The target is the DNA-deoxyinosine glycosylase of Solimonas sp. K1W22B-7, or possibly one domain of it. The site is a surface where helix, strand and loop meet, and the binder is a 74-residue minibinder. All structures and binding effects here are computed estimates that would need testing in the laboratory.

Target sequence: MSMVQSFAPVADERSTILILGSMPGAASLREEQYYAHPRNQFWWLMGELIGAGPDLPYARRMALLRQHGIAMWDVLARCERPGSLDSSIVEESIVANDFGLFYRRHPKIWRVFFNGSKAQSSYQQYVMPLLDVSDAHIEYQRLPSTSPAHASRPAADKLEAWRAVIGK

Starting binder: MLKGMSAEELIKKFAPEEYKEFLLENLKEVEEFLKNPTSEKVYKEMFAKLEEAGLDSFEVLVFLMKLAAKARNQ

Predicted complex (target, then binder):
């Protein structure tokens, strides 16, 4: 069986921004942790930006995200994925997370960052048609993917783009 | 200042130049979107028109949702 399910969001009352992936990778699902693949650059970027680097225990990284008002989730709740890559997702199997409800529960969120193009395209296809005008204040930005499959872009360029997460 | 503005007036005032003419040429579809911004059918119809036109559909649909919110708050 190749059905996969994403994690609960990381968020609380302080959340002002949201970082979205499409669906956790195999390593992340296995470890039950966001961005667990050792070559995924997400935690290196969080280290540089807010001190939440890969040398810290996962719980400490989560605490730092929350302290900085950074929520984290994935666009897809469930899908069939025979391989380990987003390209193997069976589109007709997709169930997206309920962002309308999520935004009501976290009304301070005003900016959403997509970790890569699949997150953005999935959100546009499965989430945006169901959103309400009460969500129209949200600003969006796609960021270069942290996935090891997209390692060709220089790390310094990724860091510069990802500074937007902390208002830079 | 936005109270009672038609879709045409809203587009002329607020739409980026990049897709302003497209929106004016498709005014009926924009009007339907502004009336029914939560209709999945209306959203998908506009999405298809934007893709056919080769426009950045994400950017334009985000703008249209903001416009619907402005029109509704009048």

On the target, the site comprises helical residues Q120, Y123, Q124 and M128 to L130, strand residues F114, E139 and Y140, and loop residues L131 to V133, D135, A136 and I138. The binder faces it with helices 4 and 5 and the loop before helix 4. Throughout, residues numbered above 100 are the target's, and the rest are the binder's. Each step is compared with the parent sequence, meaning the best design so far.

Q: How does the pair Y43F and M65R affect this binder compared with the parent sequence?

A: It probably outperforms the parent, and both substitutions are carried forward. In helix 4, F43 still rests on M128 and P129 but gives up the tyrosine's hydrogen bond to the Q124 backbone. In helix 5, M65 lay against V133 and A136, whereas R65 lies along L131 and hydrogen-bonds to the D132 backbone. Arginine plausibly suits this loop, offering a greasy stem and a polar tip. L61 also gains contact with Q124, while V62 leaves M128, R72 leaves V133, and K66 loses its bond to the I138 backbone. Neither substitution can claim the gain alone.

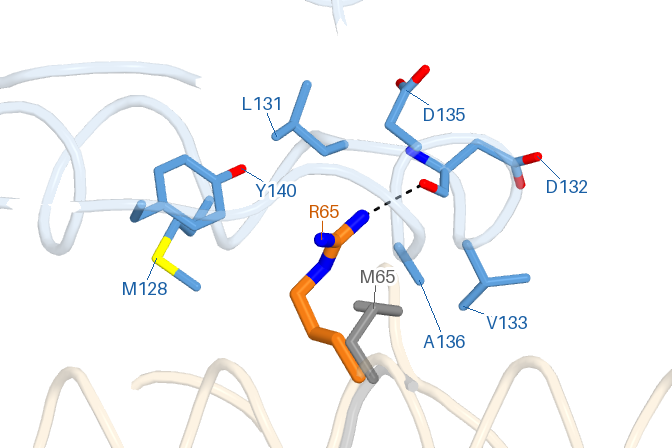
M65R beside target L131, D132, V133 and A136, with the old side chain gray, the new one orange and target residues blue. Only one of the repeated predictions is pictured each time, with dashes for its possible hydrogen bonds; some don't hold up in repeat predictions, and the text doesn't count them.

Q: Briefly, what do F43Y and A68V do to binding?

A: They are predicted to impair it, so the parent stays. Y43 recovers its bond to the Q124 backbone, and V68 in helix 5 presses on V133, which alanine only grazed. V62 and R72 regain their contacts, though L61 leaves Q124. These mostly added contacts do not explain the decline.

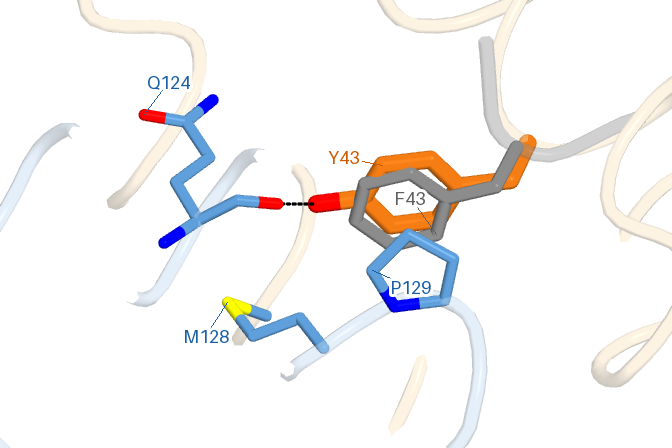
F43Y with target Q124, M128 and P129.

Q: Would the variant with F43Y and F58K bind better or worse than the parent sequence?

A: Far worse, by prediction, and no reliable complex emerges. In the parent, F43 covers M128 and P129, while F58 in helix 5 nestles among F114, Q120, Q124, M128 and Y140. A charged lysine seems ill suited to that largely nonpolar hollow, although F43Y may share the blame.

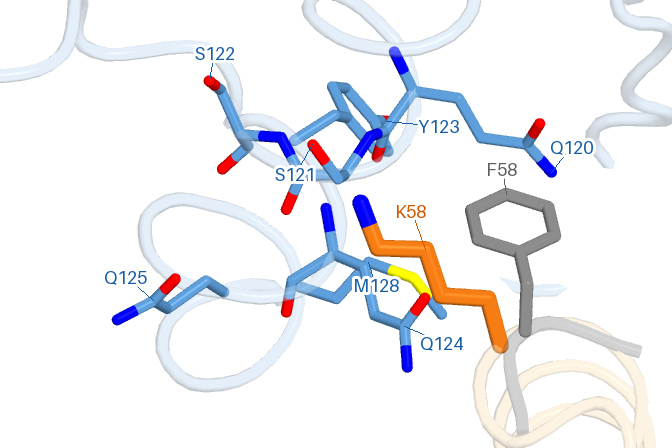
F58K laid onto the earlier design's pose, near target Q120, Y123, Q124 and M128.

Q: True or false: the variant with S57I and V62Y binds less tightly than the parent sequence.

A: True, it is predicted to bind much less tightly, and its placement is uncertain. Both positions lie in helix 5. Isoleucine cannot make the side-chain hydrogen bond that S57 offers Q124, and tyrosine may be too bulky where V62 meets Y140. Either could be responsible.

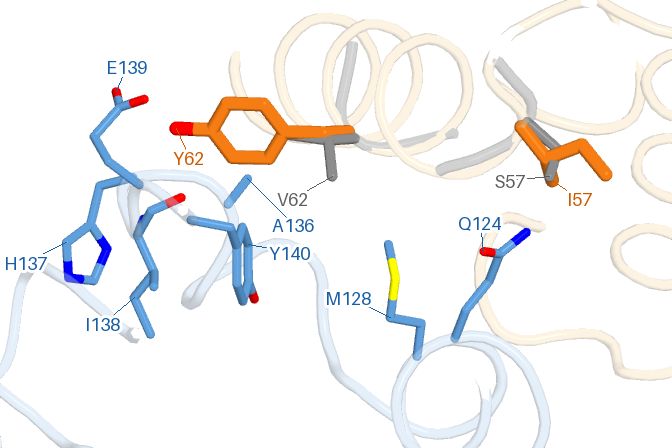
V62Y and S57I laid onto the earlier design's pose, near target Q124, M128 and Y140.

Q: Is the A69P variant a poorer binder than the parent sequence?

A: Yes, a far poorer one in the model. A69 only brushes V133 and A136, and P69 keeps no consistent contact. So small a loss suggests a structural cause: proline lacks the backbone NH that a helix needs and may distort helix 5, which carries much of the interface.

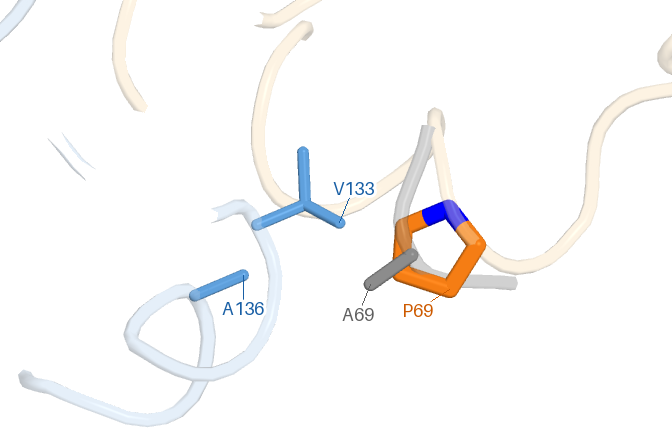
A69P with target V133 and A136.

Q: Before I put F43W and A68Q on the order sheet, do they hurt binding?

A: Yes, predicted binding suffers, and the parent is kept. W43 covers M128 and P129 as phenylalanine did, and Q68 reaches further onto V133 than alanine. R65 adds packing against D132, V133 and A136, while P37 loses V133. The contacts give no clear cause, though both larger residues tried at 68 appear in weaker designs.

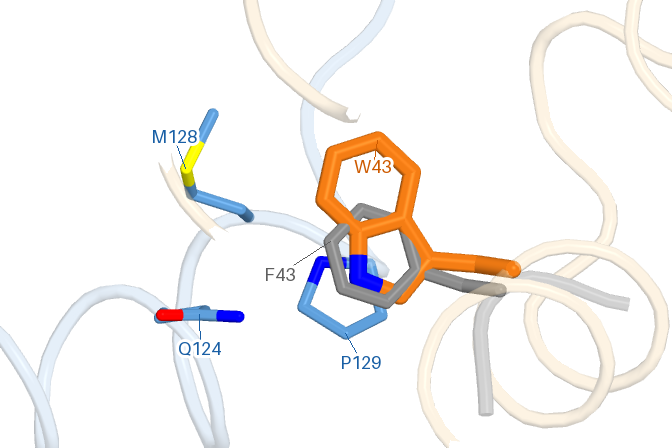
F43W with target Q124, M128 and P129.

Q: How does the pair L61F and R65I compare with the parent sequence?

A: It probably underperforms by a wide margin. In helix 5, L61 sat against Q124, but F61 only skims Q124 and M128. I65 touches A136 in place of arginine's packing on L131 and bond to the D132 backbone. R72 returns to V133. Losing the polar link to the target's loop is a plausible cost, but the two substitutions cannot be separated.

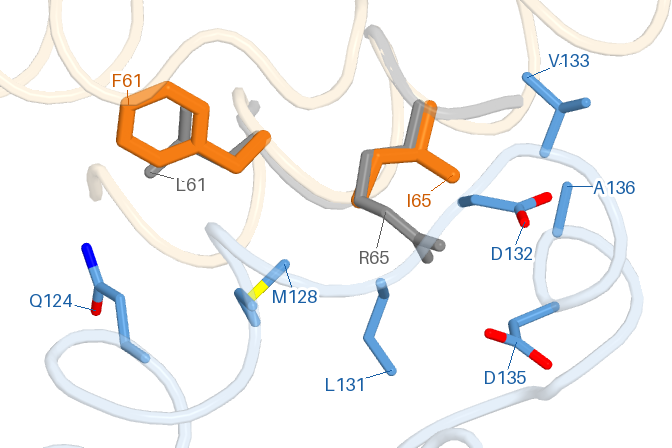
R65I and L61F with target Q124, M128, L131, D132 and A136.

Q: In short, P37I and binding?

A: It improves predicted binding, and this variant becomes the parent sequence. Position 37, in the loop before helix 4, touches V133 with either side chain, and R72 now joins it there. Branched, nonpolar isoleucine may fit against the target's valine more snugly, or removing proline may let the loop settle differently.

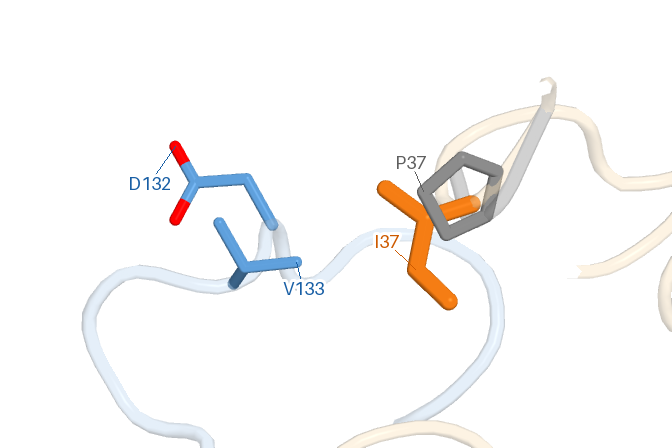
P37I with target D132 and V133.

Q: Would F47W with F58A bind better or worse than the parent sequence?

A: Worse, according to the model, and the binder adopts a different pose. F47 in helix 4 leaned on Q124 and F58 filled the hollow beside F114 and Y140, but neither replacement holds a lasting contact. Alanine is probably too small to anchor the binder there, though the tryptophan may also contribute.

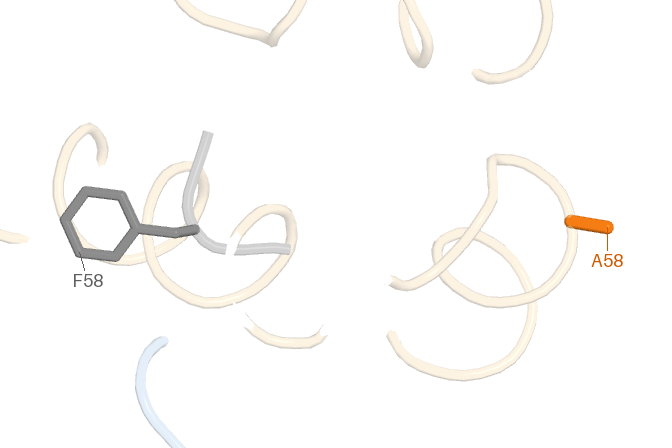
F58A, with the old binder laid onto the new pose and no target residue close enough to draw.

Q: True or false: I37F with V62L binds less tightly than the parent sequence.

A: True, and the predicted loss is large. F37 touches D132 as well as V133, while neighboring T38 loses D132. L62 meets Y140 as valine did, and R65 gains a hydrogen bond to the M128 backbone. The contacts hardly account for such a drop, although either larger side chain could strain the fit.

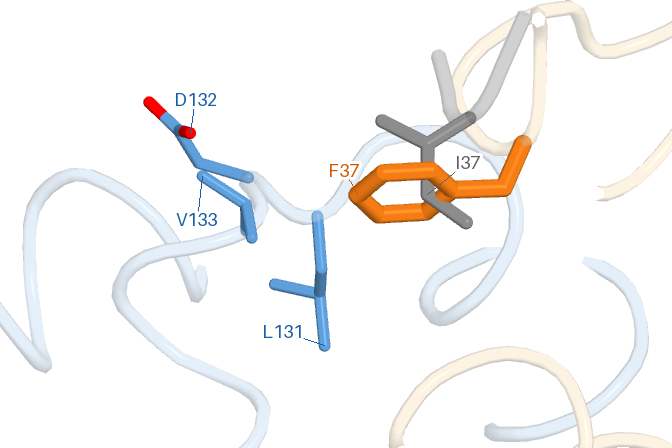
I37F with target L131, D132 and V133.

Q: Is the variant with F43M and F58N a poorer binder than the parent sequence?

A: Yes, it is expected to be much poorer, with no dependable binding position. Both rings that covered M128 are gone. Methionine at 43 is at least nonpolar, whereas small, polar asparagine at 58 seems the likelier mismatch, though this pair does not isolate it.

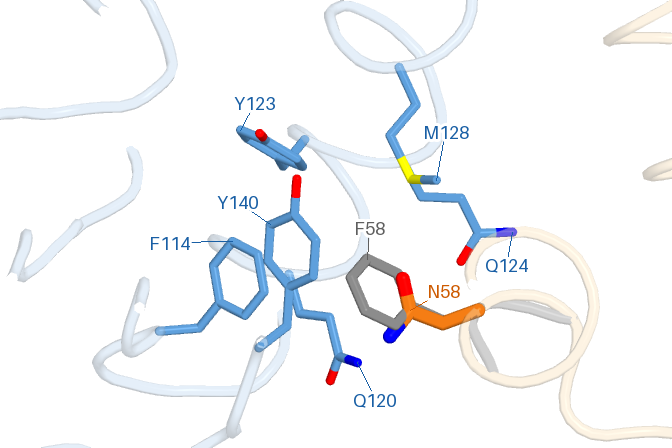
F58N laid onto the earlier design's pose, near target F114, Q120, Q124, M128 and Y140.

Q: Before I order V62R, does it hurt binding?

A: Yes, computed binding suffers. V62 rested on Y140, but R62 finds no stable partner and the binder shifts to another pose. Together with the tyrosine and leucine variants, this suggests that the space beside Y140 favors a compact side chain.

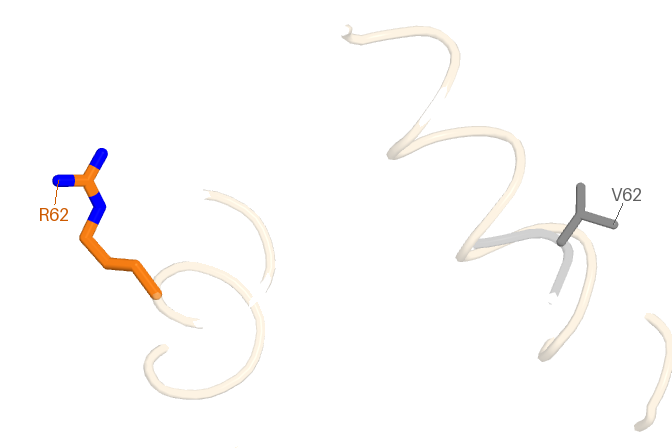
V62R, with the old binder laid onto the new pose and no target residue near enough to draw.

Q: How do F47N and E51D affect the binder relative to the parent sequence?

A: The variant probably outperforms it, and both substitutions join the parent sequence. Where F47 simply leaned on Q124, N47 hydrogen-bonds to it, and an amide is a natural partner for glutamine. Position 51, also in helix 4, has no regular target contact as either acid. The new bond is the visible explanation, but an indirect effect of E51D remains possible.

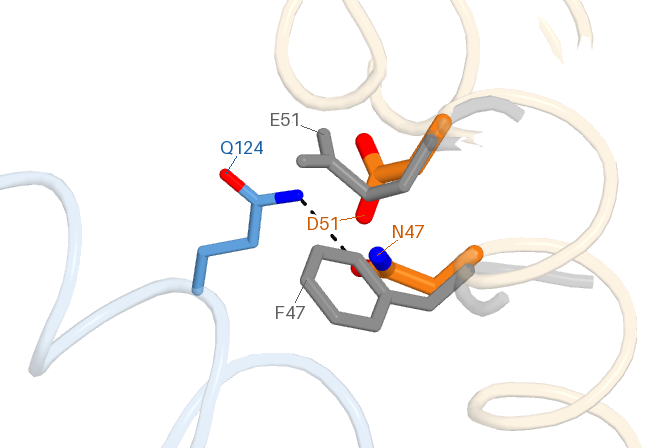
F47N and E51D with target Q124.

Q: Briefly, what does F58Y do to binding?

A: It is predicted to impair it severely, leaving no trustworthy pose. The only addition is a hydroxyl on the ring that sat among F114, Q120, Q124, M128 and Y140. The hollow presumably has no room for that group, or no partner to make up for burying it.

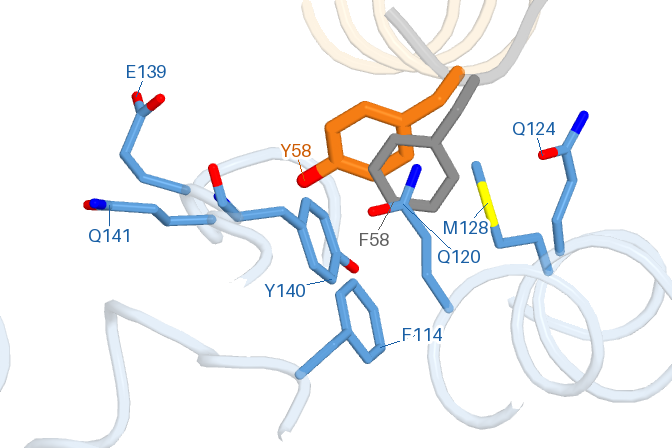
F58Y laid onto the earlier design's pose, near target F114, Q120, Q124, M128 and Y140.

Q: Would R72K bind better or worse than the parent sequence?

A: Neither; predicted binding is about the same, and R72 is retained. Near the end of helix 5, both side chains lie against V133. The contact probably uses the hydrocarbon stem that arginine and lysine share.

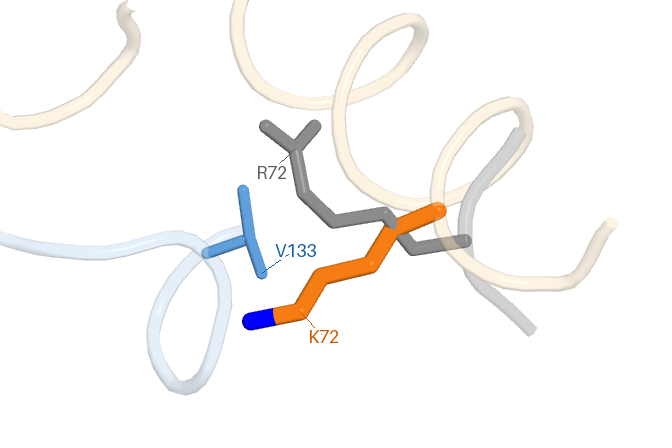
R72K with target V133.

Q: True or false: F58M binds less tightly than the parent sequence.

A: True, its modelled binding is weaker. M58 keeps F114, Q124, M128 and Y140 but misses Q120, and E40 in helix 4 loses L130. Flexible, nonpolar methionine seems able to adapt to the hollow without filling it as well as a flat ring.

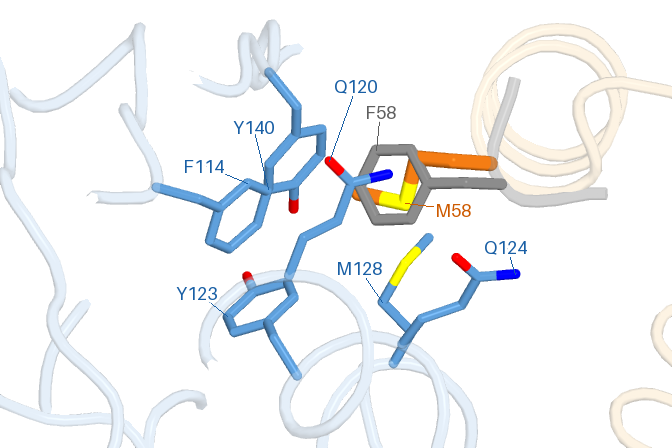
F58M with target F114, Q120, Q124, M128 and Y140.

Q: Is the variant with S57D and F58L a poorer binder than the parent sequence?

A: Yes, far poorer by prediction, and the model cannot place it with confidence. Aspartate brings a charge to where serine bonded with Q124, and leucine replaces the ring in the hollow with a shorter, branched shape. Nonpolar character alone may not suffice at 58, but S57D could also cause the loss.

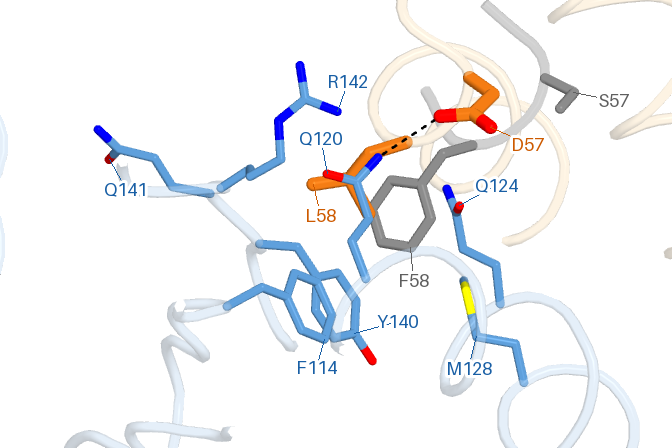
F58L and S57D laid onto the earlier design's pose, near target F114, Q120, Q124, M128 and Y140.

Q: Before N47T and L61F go on the order sheet, do they hurt binding?

A: Yes, binding is expected to suffer, so neither is kept. T47 only grazes Q124, losing asparagine's hydrogen bond, while F61 packs against Q124 as leucine did. I37 gains D132, F58 gains Y123 and A69 gains V133, but E40 loses P129 and L130. Those lost contacts may outweigh the new ones, with neither substitution isolated.

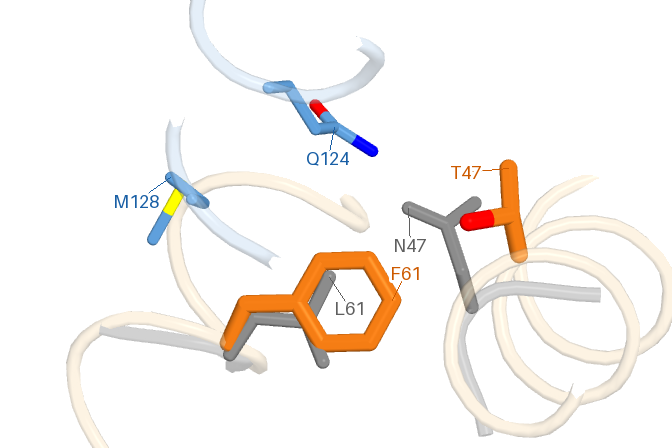
L61F and N47T with target Q124 and M128.

The best design overall carries P37I, Y43F, F47N, E51D and M65R. It is predicted to bind far better than the starting binder, with a confidently modelled interface.

Final binder: MLKGMSAEELIKKFAPEEYKEFLLENLKEVEEFLKNITSEKVFKEMNAKLDEAGLDSFEVLVFLRKLAAKARNQ

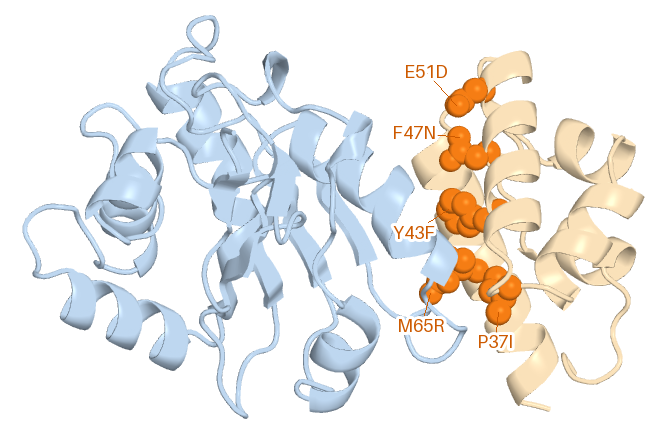
The whole final complex, with the target pale blue, the binder pale orange and side chains that differ from the start as orange spheres.

For this target, the predictions favor a nonpolar center with well-placed polar partners around it. Phenylalanine at binder position 58 fills the hollow formed by F114, Q120, Q124, M128 and Y140, and every variant replacing it fares worse. F43 covers M128 and P129, and compact V62 meets Y140. Target Q124 takes hydrogen bonds from N47 and S57, with L61 alongside. On the target's loop, the favored design sets isoleucine at 37 and arginine or lysine at 72 against V133, while R65 bonds to the backbone of L131 and D132. At the edges, T38 touches D132, E40 lies on P129 and L130, and K66 forms a salt bridge with E139.

The predictions argue against proline at 69 within helix 5, polar groups or smaller side chains at 58, and arginine at 62. Extra bulk at 37, 43, 61, 62 and 68 also looks unfavorable, though much of that evidence comes from paired substitutions. Added contacts alone are a poor guide here, since several variants gain them and still lose predicted affinity.